A binder for this site on XisI, a protein from Chloroflexota, had to satisfy two kinds of chemistry. Loop backbone and charged side chains needed polar partners to replace water, while scattered aromatic and aliphatic groups called for nonpolar cover.

Target sequence: MDRIDDYVEVVRHAVADYANATTFQASTFFSQDDEHDIYSVIVVPDLPRPFPARVVVMARIVGENIVIDEDTTDRPLYEALLRRGIPREKIILAYAGEQPPASN

Starting nanobody (VHH): EVQLVESGGGLVQAGGSLGLSCSASGLTFSSYALGWYRQAPGKQREFVARITSGGSIVYADTVKGRFTISRDNAKNTVYLQMNSLKPEDTAVYYCSSIPEIGEQYWGQGTLVTVSS

Folding the sequences together gives this model.
């Protein structure tokens, strides 16, 4: 797990596991932007919309780091990435105020 | 109707400690991830800490080692123990329930002032 290409597939699969097509009164959708290496799950409530559609979890690959911009899950994404062999030092919990390393 | 009510805010000297609590009515905390956020005057609300229903905890980088989040599901209460307080910790602190799916709930906030 030393190449960025390996990280992309690990991150994509880990994020996608949070998506279900249908849940209680809402649907979740996996969304990706391959150009920017952004992977997310969005929740969309059923009508009559008791809450707004929103990001459940979002991760980006920035250089050699995985930046988690949002995580409202009950099973934190960073723990799932650790179990899949991603080193903790490569994971930046941006939603918790951790800063990405400076670009060199 | 869901209500989250914070308590325990006040004035404290730098280096001191303060414990916050948040009680819920209309919501059973044991099934929810719970958190604390804060907002200083003129700044955006920022994340402080979150504890999941399974007990996983994440802290903001700026409070690690000084703050401790905990929950007591029998009392339907979440706590934030704040130690080694600094003037930059001055803010209104909000209790929250931000579930993976469903409505987000927020308390009214409690003011913490840390004097130098």
């Amino acid at each position: 797990m030393d190449r960025i290409d390996d990280y992309v597939e690990v991150v994509r699969h880990a994020v996608a596991d949070y998506a279900n097509a249908t849940t209680f009164q809402a649907s979740t959708f996996f969304s990706q932007d391959d150009e920017h290496d952004i992977y997310s799950v969005i929740v969309v409530p059923d009508l009559p919309r008791p809450f707004p559609a929103r990001v459940v979890v979002m991760a980006r690959i920035v250089g050699e780091n995985i930046v988690i911009d949002e995580d409202t899950t009950d099973r934190p994404l960073y723990e799932a990435l650790l179990r899949r062999g991603i080193p903790r030092e490569k994971i930046i919990l941006a939603y918790a105020g951790e800063q990405p390393p400076a670009s060199n | 109707e869901v209500q989250l009510v914070e308590s325990g805010g006040g004035l404290v000297q730098a280096g001191g400690s303060l414990g916050l609590s948040c009680s819920a009515s209309g919501l059973t905390f044991s099934s929810y991830a719970l958190g604390w956020y804060r907002q200083a005057p003129g700044k955006q609300r920022e994340f402080v800490a979150r504890i999941t229903s399974g007990g996983s905890i994440v802290y903001a980088d700026t409070v690690k080692g000084r703050f401790t989040i905990s929950r007591d599901n029998a009392k339907n209460t979440v706590y934030l123990q704040m130690n080694s307080l600094k003037p930059e910790d001055t803010a209104v602190y909000y209790c929250s329930s931000i579930p993976e799916i469903g409505e987000q709930y927020w308390g009214q906030g409690t003011l913490v002032t840390v004097s130098s």

All structures and binding effects were computational predictions, with nothing measured experimentally. Numbering ran sequentially along each chain. Each variant was built on and compared with the baseline, the best design up to that point.

## Variant 1: E100S

Glu100 in the binder's CDR3 lay against target Val56 and Thr73, and its backbone hydrogen-bonded to target Arg54 and Thr72. Serine was disfavored by the calculation. It only grazed target Val56, Thr73 and Asp74, while binder Arg50 switched backbone partners. The shorter side chain probably supported this loop arrangement less well.

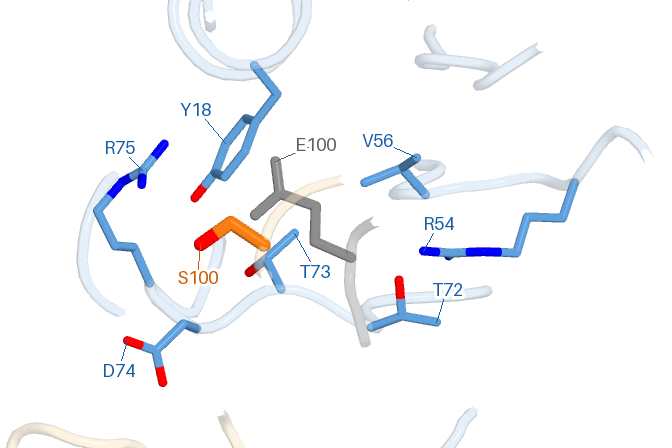
E100S near target Arg54, Val56, Thr72 and Thr73, with the old side chain gray, the new one orange and target residues blue. Throughout, dashed lines are the polar contacts of just the one model drawn; only those that persist from model to model count as bonds in the text.

## Variant 2: S31D/I98T/P99N

Binder Ser31 in CDR1 had no persistent partner. In CDR3, Ile98 rested on target Thr72, and the Pro99 backbone bonded to target Arg54. The combination outperformed in silico and became the baseline.

The new residues made little contact themselves, but binder Ala33 gained packing and a backbone hydrogen bond with target Asp74, and framework Phe47 reached target Tyr95. Binder Arg50 lost contacts with target Thr72 and Thr73. The loops may have settled differently, though no single edit could be credited.

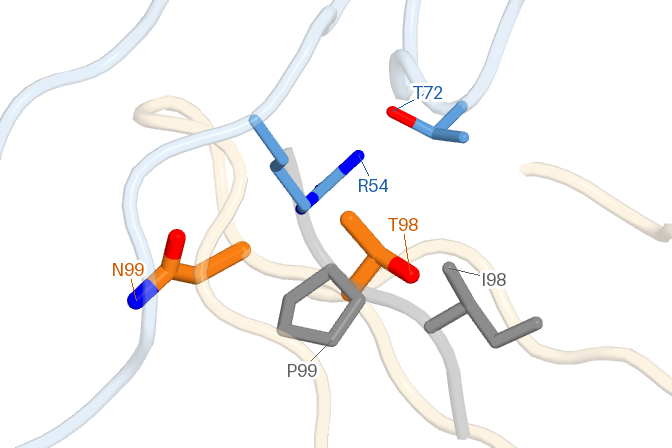
I98T and P99N beside target Arg54 and Thr72.

## Variant 3: S53A

Ser53 in the binder's CDR2 held target Asp74 through both backbone and side-chain hydrogen bonds. Alanine was predicted to impair binding severely. The backbone bond survived, so the loss most likely reflected the missing hydroxyl, a donor well suited to a carboxylate.

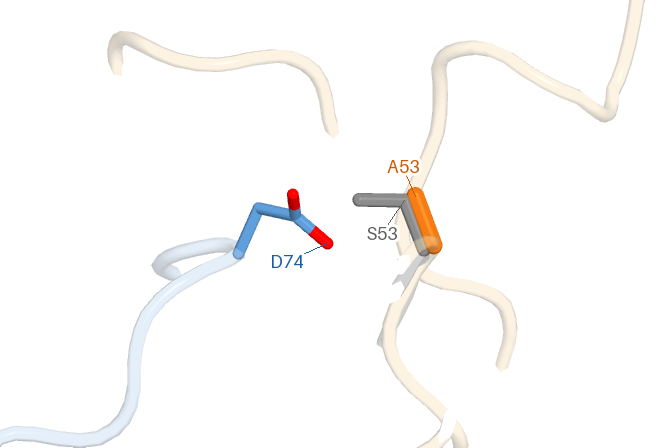
S53A next to target Asp74.

## Variant 4: T52K/T98L

Binder Thr52 in CDR2 sat against target Asp74 and Pro76, while Thr98 in CDR3 brushed target Arg54 and Thr72. The pair was strongly disfavored by the calculation. No reliable pose emerged, so new contacts could not be read. Lysine may have been too long for this spot despite the nearby acids, but leucine could also have contributed.

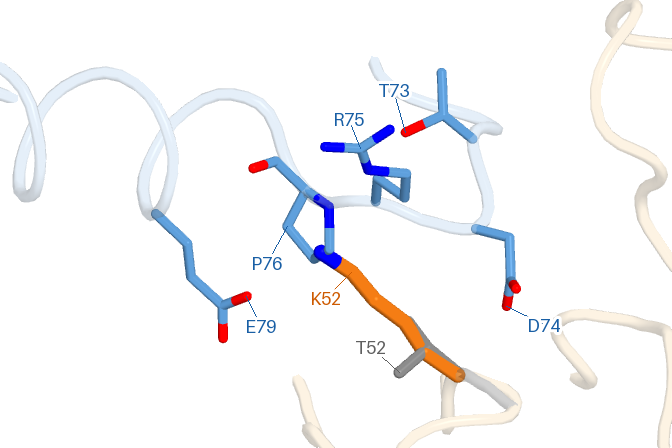
T52K laid onto the baseline pose, near target Asp74, Arg75 and Pro76.

## Variant 5: A33L/S56N

Binder Ala33 in CDR1 met target Asp74 through packing and a backbone bond, and Ser56 in CDR2 hydrogen-bonded to target Glu79. This variant underperformed in silico. Asn56 kept that bond, added one to target Tyr78 and touched target Pro76, whereas Leu33 exchanged Asp74 for target Thr72. Losing the hold on Asp74 plausibly outweighed the additions.

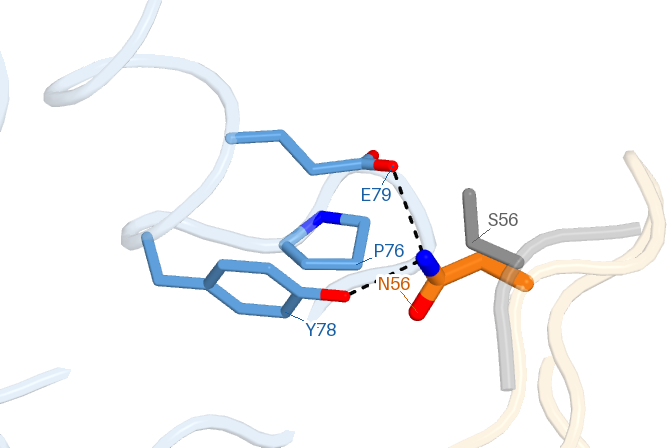
S56N with target Pro76, Tyr78 and Glu79.

## Variant 6: R50T/T52K/S53N

In the binder's CDR2, Arg50 bonded to the backbone of target Asp71, Thr52 covered target Asp74 and Pro76, and Ser53 bonded to that same aspartate. Replacing all three was predicted to be highly damaging. The complex could not be modelled with confidence. Removing the serine hydroxyl might have sufficed, judging from S53A, but the effects were inseparable.

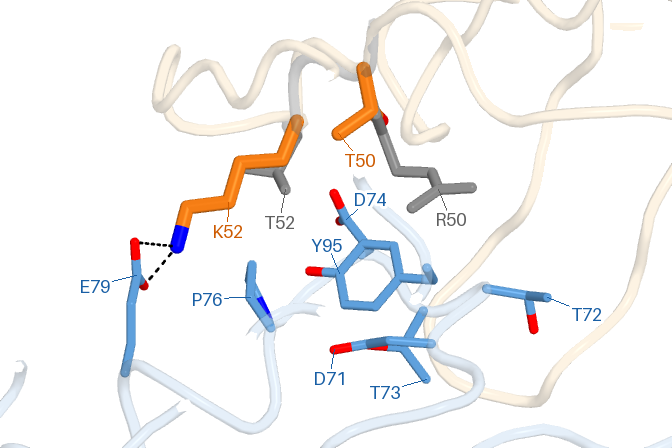
R50T and T52K near target Asp71, Asp74 and Pro76.

## Variant 7: S53K/V58W

Binder Ser53 paired with target Asp74, and Val58, further along CDR2, lay against target Tyr78 and Tyr95. The calculation heavily disfavored the variant and found no dependable placement for it. Lysine's charge was probably no substitute for a short, precisely placed hydroxyl, and tryptophan may have crowded the tyrosines.

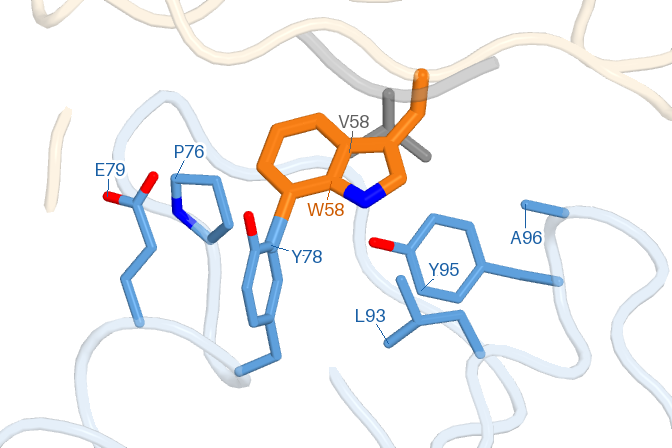
V58W among target Tyr78, Leu93 and Tyr95.

## Variant 8: T98F

Binder Thr98 made only glancing contact with target Arg54 and Thr72. Phenylalanine was predicted to impair binding. Its ring settled on Thr72, but binder Val58 left target Tyr95, and framework Lys64 lost its salt bridge to target Glu98. Accommodating the ring may have shifted the whole nanobody.

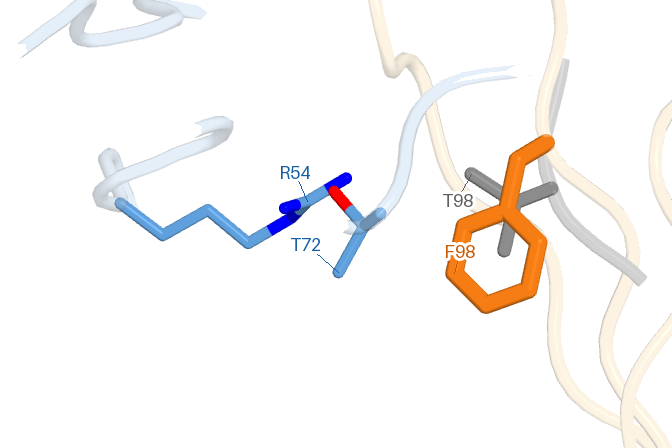
T98F beside target Arg54 and Thr72.

## Variant 9: Q104Y

Gln104 in the binder's CDR3 leaned on target Arg54. With tyrosine there, the design underperformed in silico. The ring scarcely reached Arg54, and binder Val58 lost target Tyr95, although binder Thr98 gained a bond to the backbone of target Thr72. Flexible glutamine seemed the easier fit on this polar surface.

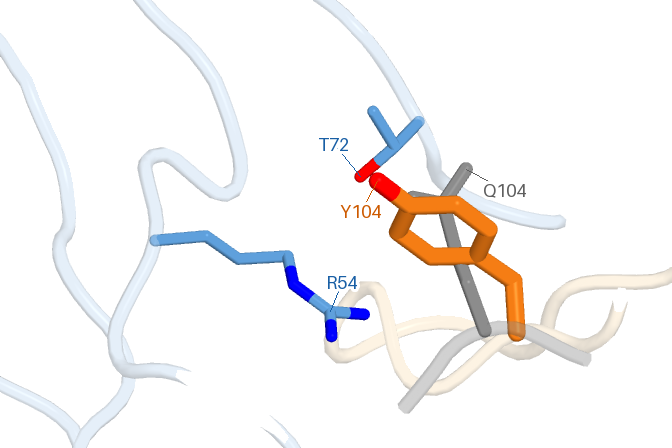
Q104Y with target Arg54 and Thr72.

## Variant 10: E103I

Glu103 in the binder's CDR3 rested against target Phe51. Isoleucine was predicted to be advantageous and joined S31D/I98T/P99N in the baseline.

Ile103 covered both target Val43 and Phe51, a nonpolar patch that presumably suited a branched hydrocarbon better than a carboxylate, which is costly to remove from water. Its neighbors also engaged target Thr72, Gly102 by a backbone hydrogen bond and Gln104 by packing. Binder Val58 lost target Tyr95 here too, so that contact appeared dispensable.

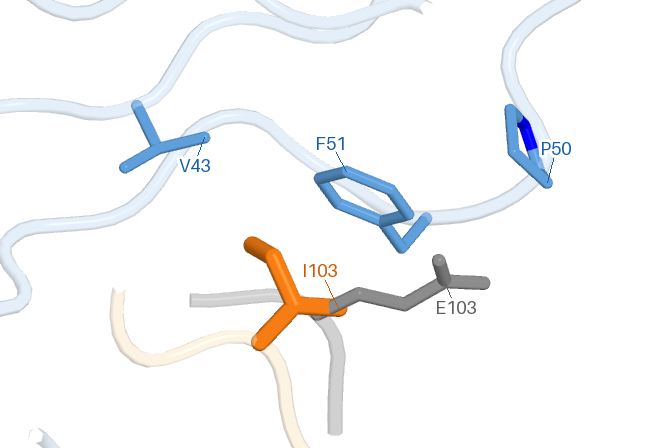
E103I near target Val43, Pro50 and Phe51.

## Variant 11: A33P/S56M/I103E

Binder Ala33 touched target Asp74, binder Ser56 bonded to target Glu79, and binder Ile103 spanned target Val43 and Phe51. The three edits together were disfavored by the calculation. Pro33 contacted target Thr73 and Asp74, while Met56 lay on target Pro76 and Glu79 without the hydrogen bond. Glu103 gave up Val43, and binder Gly102 released target Thr72. Undoing E103I likely explained at least part of the decline.

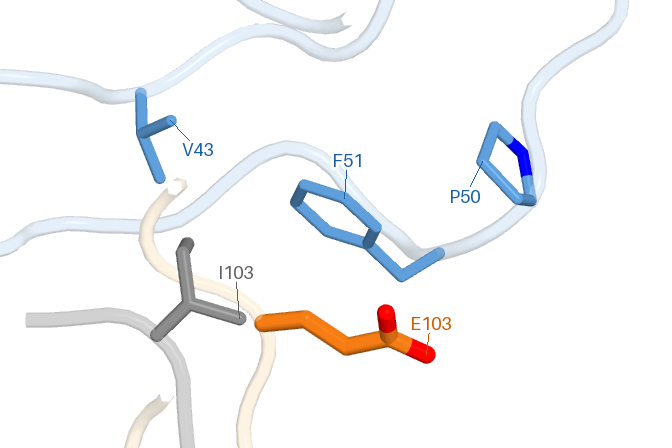
I103E near target Val43, Pro50 and Phe51.

## Variant 12: Y32W/R50Y

Binder Tyr32 in CDR1 skimmed target Asp74, while binder Arg50 bonded to the backbone of target Asp71 and lay along target Thr72. The variant underperformed by a wide margin in silico. Trp32 remained peripheral, and Tyr50 made only faint contacts with target Asp71, Thr73, Pro76 and Tyr95. Losing arginine's long-reaching hydrogen-bond donor was the likelier cause, although it was not tested alone.

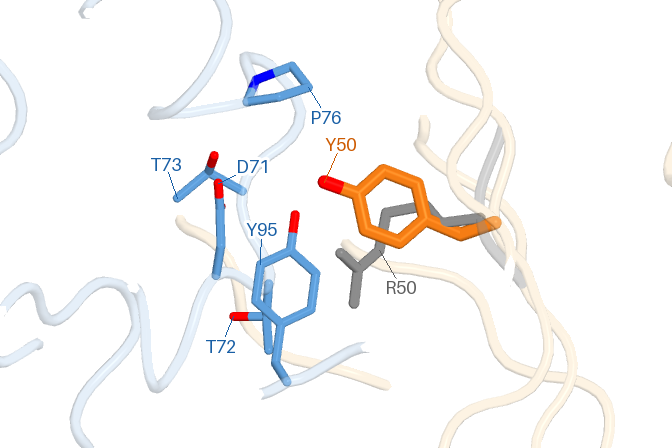
R50Y among target Asp71, Thr72, Thr73, Pro76 and Tyr95.

## Variant 13: E100S

In the current baseline, binder Glu100 hydrogen-bonded to target Thr23. Serine was predicted to be tolerated, with essentially no change, and was not carried forward. Ser100 met target Arg75 through packing and a backbone bond, and binder Thr98 bonded to the backbone of target Thr72. Compared with variant 1, glutamate had less to lose in the remodelled CDR3, and the new contacts may have compensated.

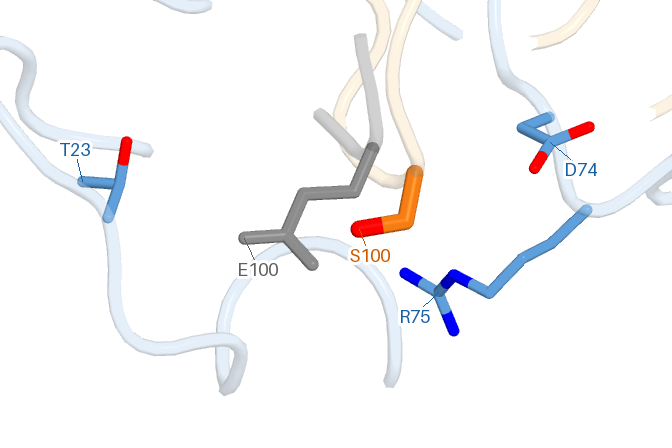
E100S with target Thr23, Asp74 and Arg75.

## Variant 14: A33G/T52H

Binder Ala33 and Thr52 both pressed on target Asp74, with Thr52 also touching target Pro76. The pair was predicted to improve binding and entered the baseline.

Gly33 formed a backbone hydrogen bond to Asp74, and His52 kept both of threonine's partners. Binder Thr98 gained packing on Asp74 and a bond to the backbone of target Thr72, while binder Val58 reached target Leu93. Removing a methyl may have let the target loop sit closer, with histidine offering a flat face to the proline. Neither edit was isolated.

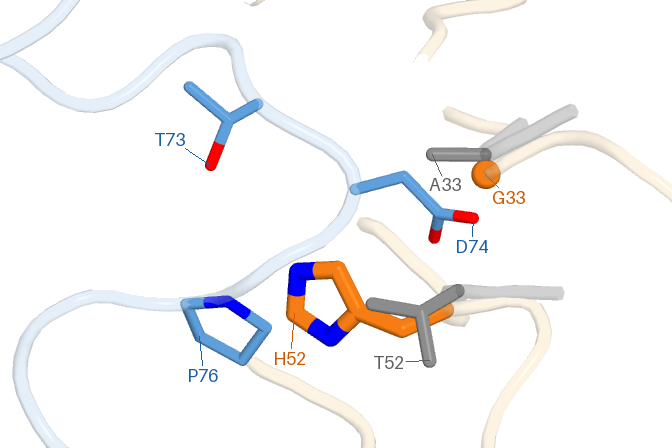
A33G and T52H beside target Thr73, Asp74 and Pro76.

## Variant 15: Y32F/G33I/R50K

Binder Tyr32 lightly touched target Asp74, to which the binder's Gly33 backbone was bonded, and binder Arg50 engaged target Asp71 and Thr72. These edits were predicted to be severely damaging. With no trustworthy pose, the cause stayed uncertain. Isoleucine may have obstructed the target loop, and lysine lacked arginine's planar array of donors.

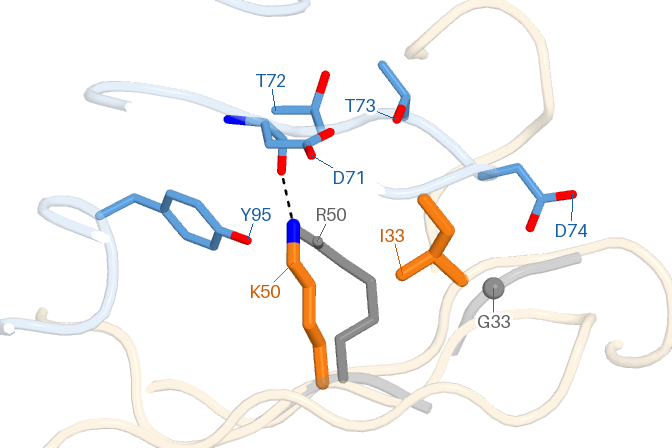
G33I and R50K near target Asp71, Thr72 and Asp74.

## Variant 16: T98Y/G102K/Q104H

Binder Thr98, Gly102 and Gln104 converged on target Thr72, the first two making hydrogen bonds, and Thr98 also touched target Thr73 and Asp74. The variant was strongly disfavored by the calculation. Its binding geometry was unresolved, but three larger side chains around one target residue could well have disrupted CDR3.

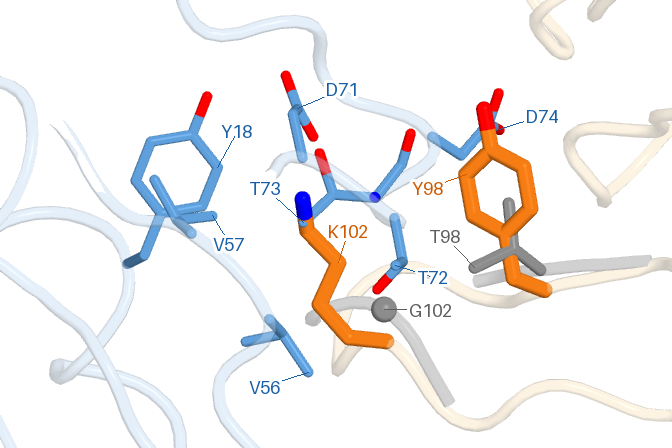
T98Y and G102K laid onto the baseline pose, near target Tyr18, Val56, Thr72 and Asp74.

## The final design and what the site favored

Variant 14 was the best design, carrying S31D/A33G/T52H/I98T/P99N/E103I. It far outperformed the starting nanobody in silico, and its interface was predicted with confidence.

Final sequence: EVQLVESGGGLVQAGGSLGLSCSASGLTFSDYGLGWYRQAPGKQREFVARIHSGGSIVYADTVKGRFTISRDNAKNTVYLQMNSLKPEDTAVYYCSSTNEIGIQYWGQGTLVTVSS

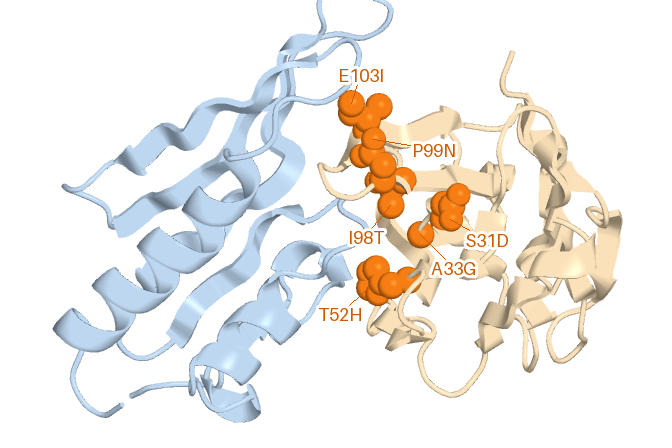
The final complex, with the target pale blue, the binder pale orange and side chains that differ from the start as orange spheres.

The predictions favored a binder that surrounded the target's Asp71 to Pro76 segment with well-placed hydrogen bonds. The clearest requirement was the small hydroxyl side chain of binder Ser53 at target Asp74. Binder Arg50 reached the backbone of this segment, and every variant replacing it fared much worse, though always alongside other edits. The preferred combinations put glycine at binder position 33, histidine at 52, and compact polar residues at 98 and 99, with Asn99 finally pairing backbone to backbone with target Asp74.

Around that polar center, the calculation favored a branched hydrophobic residue at binder position 103, facing target Val43 and Phe51. The final model also kept binder Val58 on target Tyr78 and Leu93, and binder Ser56 bonded to target Glu79. The framework contributed too: Phe47 covered target Tyr95 and Ala96, Asp61 shared a backbone bond with that alanine, and Lys64 formed a salt bridge with target Glu98.

The predictions argued against aromatic rings at binder positions 98 and 104 and, on evidence from combined edits only, against bulk at 33 or 102 and lysine at 52 or 53. Near these target acids, fit and hydrogen-bond geometry appeared to count for more than added positive charge.